# Editing a nanobody against a heavy-metal-associated domain

The target, a heavy-metal-associated domain-containing protein from Gemmatimonadota: MDTVTLHIEGMSCGHCVNAVNKALNGVEGAKVVSVQIGRAVVETAPDGPSVDRLVAAVDEAGYDATPTTA

The starting binder, a 125-residue nanobody: QVQLVESGGGVVQPGRSLRLSCAASGSVSSILIMGWYRQAPGKQRELVASILIESGSTNYADSVKGRFTISRDNSKNTMYLQMNSLKPEDTAVYYCYALAVEYDEYGIPEYYKYWGQGTQVTVSS

Backbone model:
């Protein structure tokens, strides 16, 4: 299992947290560990979704995600 | 360095159809998502439909499900939005959208958003 940490811009409230959580849980092969304002942590299978797929899911929800080195 | 050009907007009566087109050019191989957003007067811009380039998977706003269809012609790098059973509440400026990724010399991804100029859709008697 790999862990992906995303920095998320555009999140300003708890409603945003729910939207991001829903979007990331919709990605097959991803397990959301946590979502909080500005940050999400996701576990992925070695043959699961790419980081780009996770970024795309957050983008569809209306927020800007970038992977972090943390 | 992606350019998006919309076409197909206009004025139509309720219940009629329109088809929007968005032609993409430039660094088209870097595109992850293409989609359509709309913005009505006094409202925030909202997602209408999107398509993931890699898988062809689509997503729709609840307000348009069953009426609108997004599709793509890979050979022409052109995306379409077929809008059936149009309602006055669909009146808005429709924007073509793309999210792209490029990698620097170290393999670090950078994500870019691209927008078209917008095309007006007006549904009224």

The site centers on a target helix carrying D52, R53, V55, A56, D59 and E60, flanked by loop residue S50 and strand residues D64 to P67. Numbering runs sequentially along each chain and follows no antibody scheme.

All complexes here are models, and every outcome is computed from them rather than measured. Each candidate is compared with the parent sequence, the best design so far.

## Y103P

What happens with proline at binder position 103 in CDR3?

Prediction: Computed binding goes down sharply. Y103 hydrogen-bonds to target D52, whereas the candidate has no reliable placement. Proline cannot donate that bond and may also distort the loop.

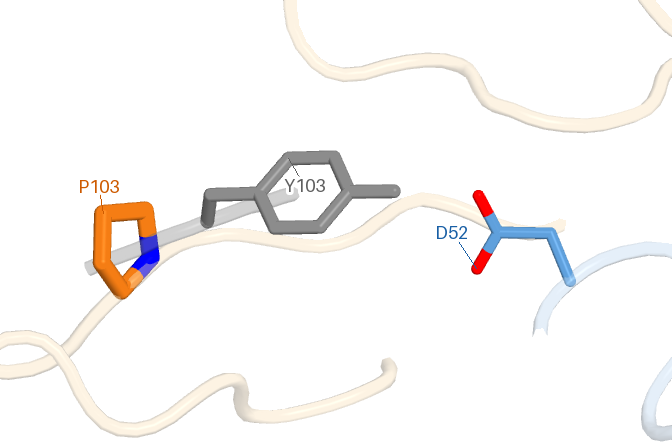
Y103P beside target D52, with the old side chain gray, the new one orange and target residues blue. These views use one predicted model apiece and draw its polar contacts as dashes; only those that persist from model to model count as bonds in the text.

## L52F

How does phenylalanine fare at binder position 52 in CDR2?

Prediction: The candidate ranks higher and becomes the parent sequence. Leucine only grazes target R53, A56 and E60; phenylalanine rests against all three and A57, probably covering the helix better. Binder S50 now also nestles against target E60, and binder L99 against A56, while binder I33 loses touch with D59.

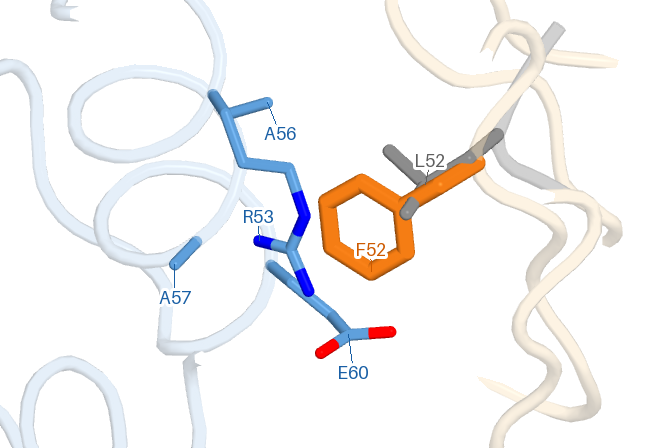
L52F with target R53, A56, A57 and E60.

## F52W + L99H + V101K

What follows from tryptophan in CDR2 with histidine and lysine in CDR3?

Prediction: The candidate scores far below the parent sequence, with no dependable binding mode. Tryptophan may crowd the helix, while polar residues replace binder L99, against target A56 and D59, and binder V101, against D52. Their effects cannot be separated.

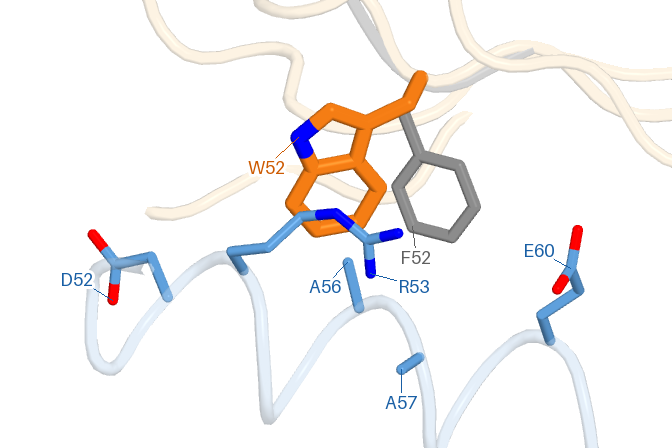
F52W overlaid on the parent pose, with target D52, R53, A56, A57 and E60.

## E54A + V101I + Y111H

What if binder E54 shrinks, V101 grows and Y111 becomes histidine?

Prediction: Predicted affinity falls steeply, and the docking is uncertain. E54 only brushes target S50, but Y111 hydrogen-bonds to target D52 and lies against V55 and P67. Histidine may not span that patch, though no edit is tested alone.

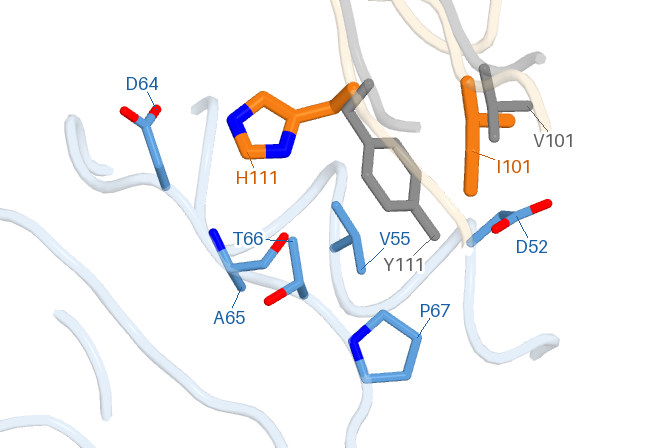
Y111H and V101I overlaid on the parent pose, with target D52, V55 and D64 to P67.

## I33R

What does arginine do at binder position 33 in CDR1?

Prediction: This edit is predicted to be severely damaging. Isoleucine sits against target A56 and E60. Nearby acids might seem to invite arginine, yet no trustworthy complex emerges, and the contacts do not explain why.

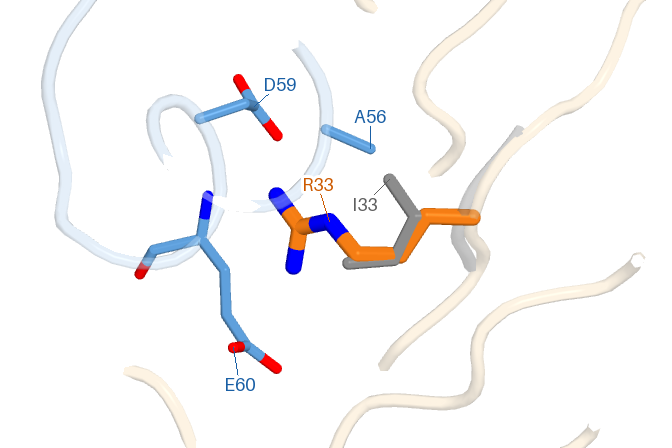
I33R overlaid on the parent pose, with target A56, D59 and E60.

## F52V + V101Y + Y111F

How does the binder respond to rearranging its aromatic side chains?

Prediction: It ranks far lower, without a settled position on the target. V52 offers the helix less surface, Y101 adds bulk beside target D52, and F111 lacks the hydroxyl for bonding to that aspartate. Any of these could contribute.

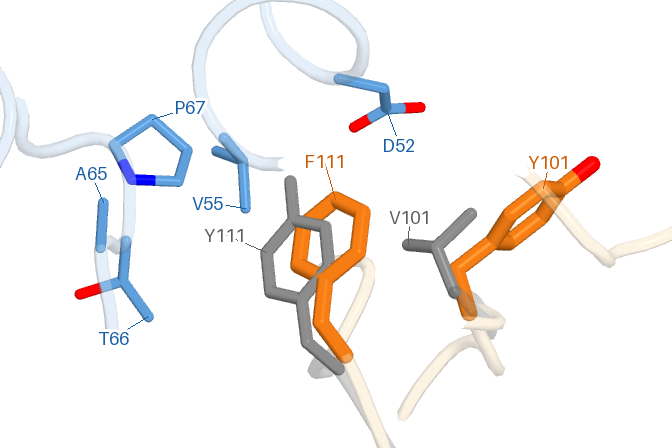
Y111F and V101Y overlaid on the parent pose, with target D52, V55 and A65 to P67.

## S30K + F52L + E54A

What about lysine in CDR1 alongside two smaller CDR2 residues?

Prediction: Computed binding goes down heavily, leaving the complex poorly defined. Binder S30 has no lasting target contact and E54 very little. Restoring L52 presumably gives back phenylalanine's gain, but the other edits may matter too.

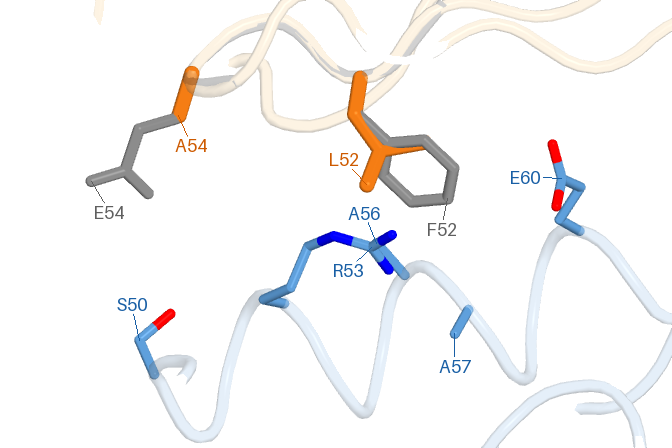
F52L and E54A overlaid on the parent pose, with target S50, R53, A56, A57 and E60.

## N59K + Y103Q + K113P

What comes of editing binder residues that face three different acids?

Prediction: The candidate scores well below the parent sequence and cannot be placed reliably. Binder N59 touches target E60, Y103 bonds to D52, and K113 forms a salt bridge with D64. Proline cannot keep that bridge, one possible cause among several.

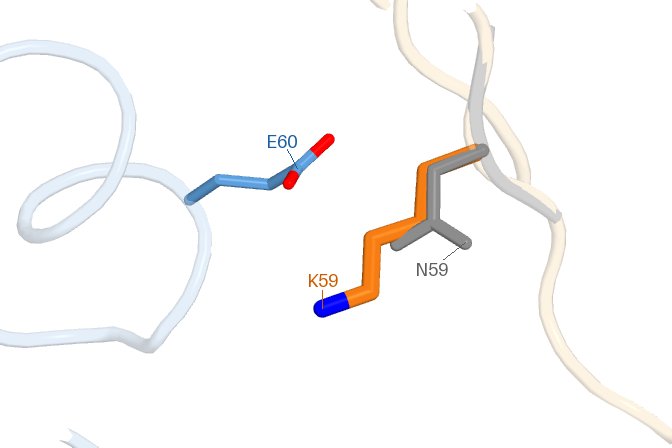
N59K overlaid on the parent pose, with target E60.

## Y97G

What is the effect of glycine at the base of the binder's CDR3?

Prediction: Predicted affinity falls dramatically, with no clear docking. Y97 both leans on and hydrogen-bonds to target D59. Glycine can do neither and may loosen the loop as well.

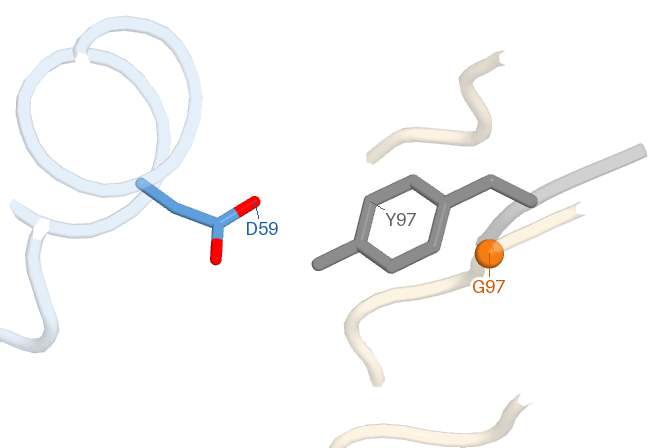
Y97G with target D59.

## L32V

How does a one-carbon trim in the binder's CDR1 fare?

Prediction: The candidate ranks much lower, and its orientation is uncertain. L32 rests against target D52. Valine is shorter and branches nearer the backbone, but the contacts alone do not account for so large a drop.

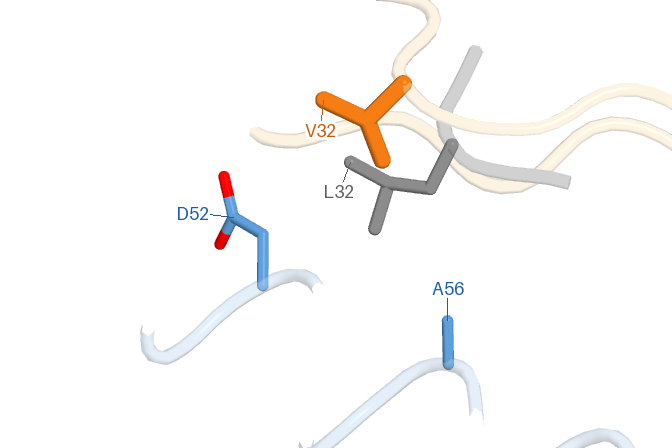
L32V with target D52 and A56.

## E54D + N59S + K113L

What if two CDR2 side chains shorten and binder K113 becomes leucine?

Prediction: The combination is predicted to be highly damaging, yielding no convincing complex. Leucine cannot pair with target D64, and serine may reach target E60 less well than asparagine. Blame cannot be assigned to one edit.

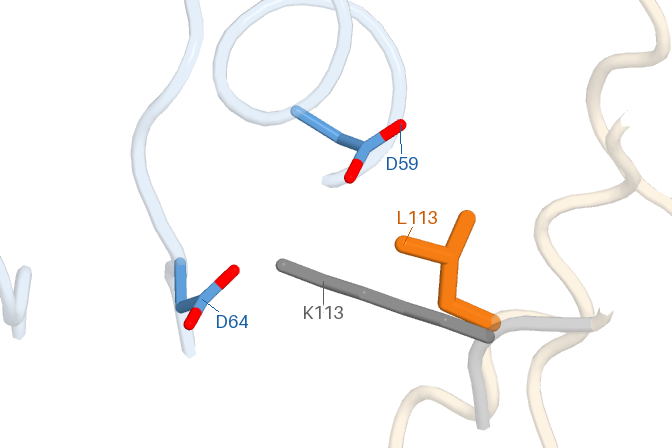
K113L overlaid on the parent pose, with target D59 and D64.

## I33K

How does lysine do at binder position 33?

Prediction: Computed binding goes down sharply, with no reliable fit replacing isoleucine's contacts with target A56 and E60. As with arginine, a positive charge here is not enough by itself.

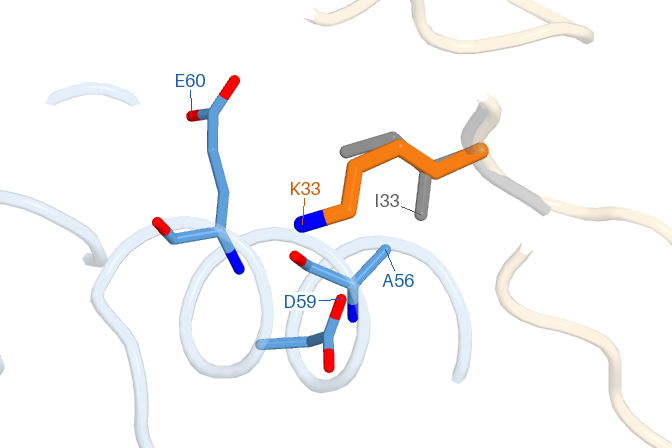
I33K overlaid on the parent pose, with target A56, D59 and E60.

## F52L + V101L + K113S

What do two leucines and a serine bring to the binder?

Prediction: The candidate scores far below the parent sequence, its placement unresolved. It gives up the ring against the target helix, enlarges the residue beside target D52 and removes the charge facing D64. These costs may add up.

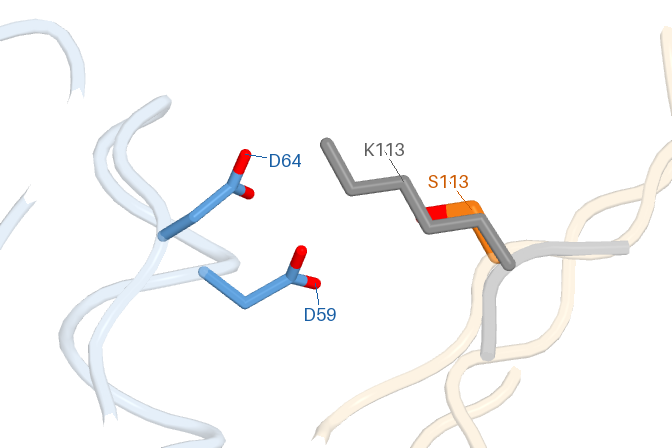
K113S overlaid on the parent pose, with target D59 and D64.

## F52L + E54P + A100S

What happens with leucine and proline in CDR2 and serine in CDR3?

Prediction: Predicted affinity falls a long way, and the arrangement is doubtful. Binder A100 makes no persistent target contact. Losing F52's helix contacts or constraining CDR2 with proline could be responsible.

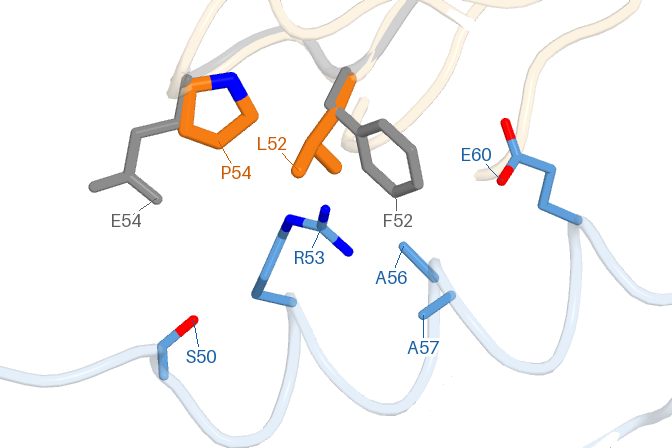
F52L and E54P overlaid on the parent pose, with target S50, R53, A56, A57 and E60.

## I33R + F52M + Y103R

How do two binder arginines fare together with methionine at 52?

Prediction: The candidate ranks higher, and all three edits carry forward. R33 trades contact with target A56 for a salt bridge to D59, still touching E60. R103 replaces tyrosine's hydrogen bond to target D52 with a salt bridge. M52 keeps target R53, A56 and E60 but loses A57, and binder N59 gains a hydrogen bond to E60.

Since I33R alone is predicted to be damaging, context matters. Flexible methionine may make room for arginine, or R103 may steady the complex; neither idea is tested separately.

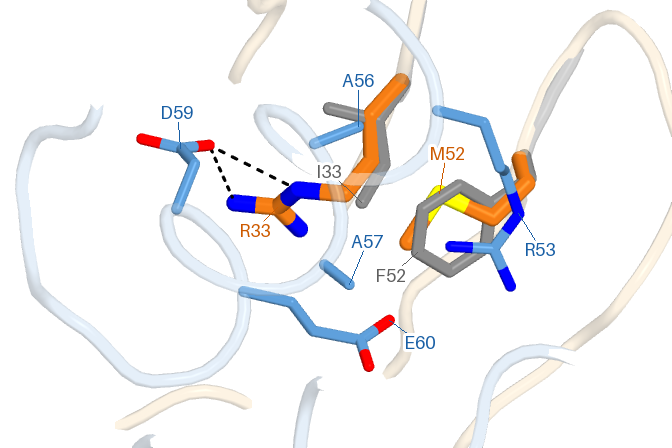
F52M and I33R with target R53, A56, A57, D59 and E60.

## L32V + M52I + E110Y

What follows from valine in CDR1, isoleucine in CDR2 and tyrosine in CDR3?

Prediction: Computed binding goes up, and these edits are kept. V32 touches target D52 as leucine does, despite its earlier showing alone. I52 holds target R53 and A56 but releases E60. Binder R33 now reaches A56, and binder E54 hydrogen-bonds to target S50, including its backbone. Binder L99 loses target A56, and Y111 loses P67.

Neither E110 nor Y110 makes steady contact, though removing a negative charge may suit this acidic site. No single edit can claim the gain.

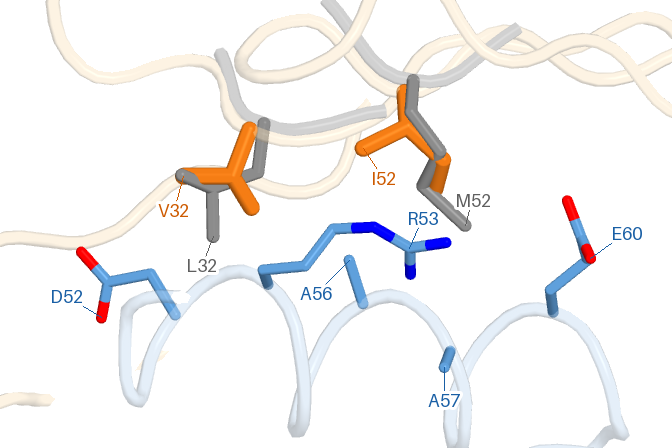
M52I and L32V with target D52, R53, A56, A57 and E60.

## The resulting design

The best design overall, L32V + I33R + L52I + Y103R + E110Y, ranks far above the start and has a confidently modeled interface: QVQLVESGGGVVQPGRSLRLSCAASGSVSSIVRMGWYRQAPGKQRELVASIIIESGSTNYADSVKGRFTISRDNSKNTMYLQMNSLKPEDTAVYYCYALAVERDEYGIPYYYKYWGQGTQVTVSS

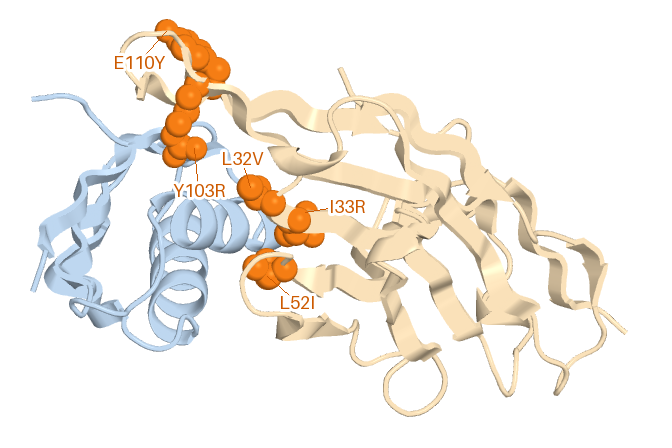
The final complex, target pale blue and binder pale orange, with side chains that differ from the start as orange spheres.

## What this target wants

The predictions favor positive charges and hydrogen-bond donors facing the target's acids. Binder R103 and Y111 meet D52, R33 and Y97 meet D59, S50 and N59 meet E60, and K113 meets D64.

They also favor nonpolar contact: binder position 52 over target R53 and A56, V32 against D52, L99 against D59, Y111 against V55 and P109 against P67. At the edge, binder E54 bonds to target S50.

The models argue against removing the Y97 side chain or putting proline at 103. Replacing Y111 or K113 also looks risky, though only combinations test this. Above all, avoid judging an edit apart from its neighbors: I33R and L32V each rank far lower alone, yet both belong to the top-ranked design.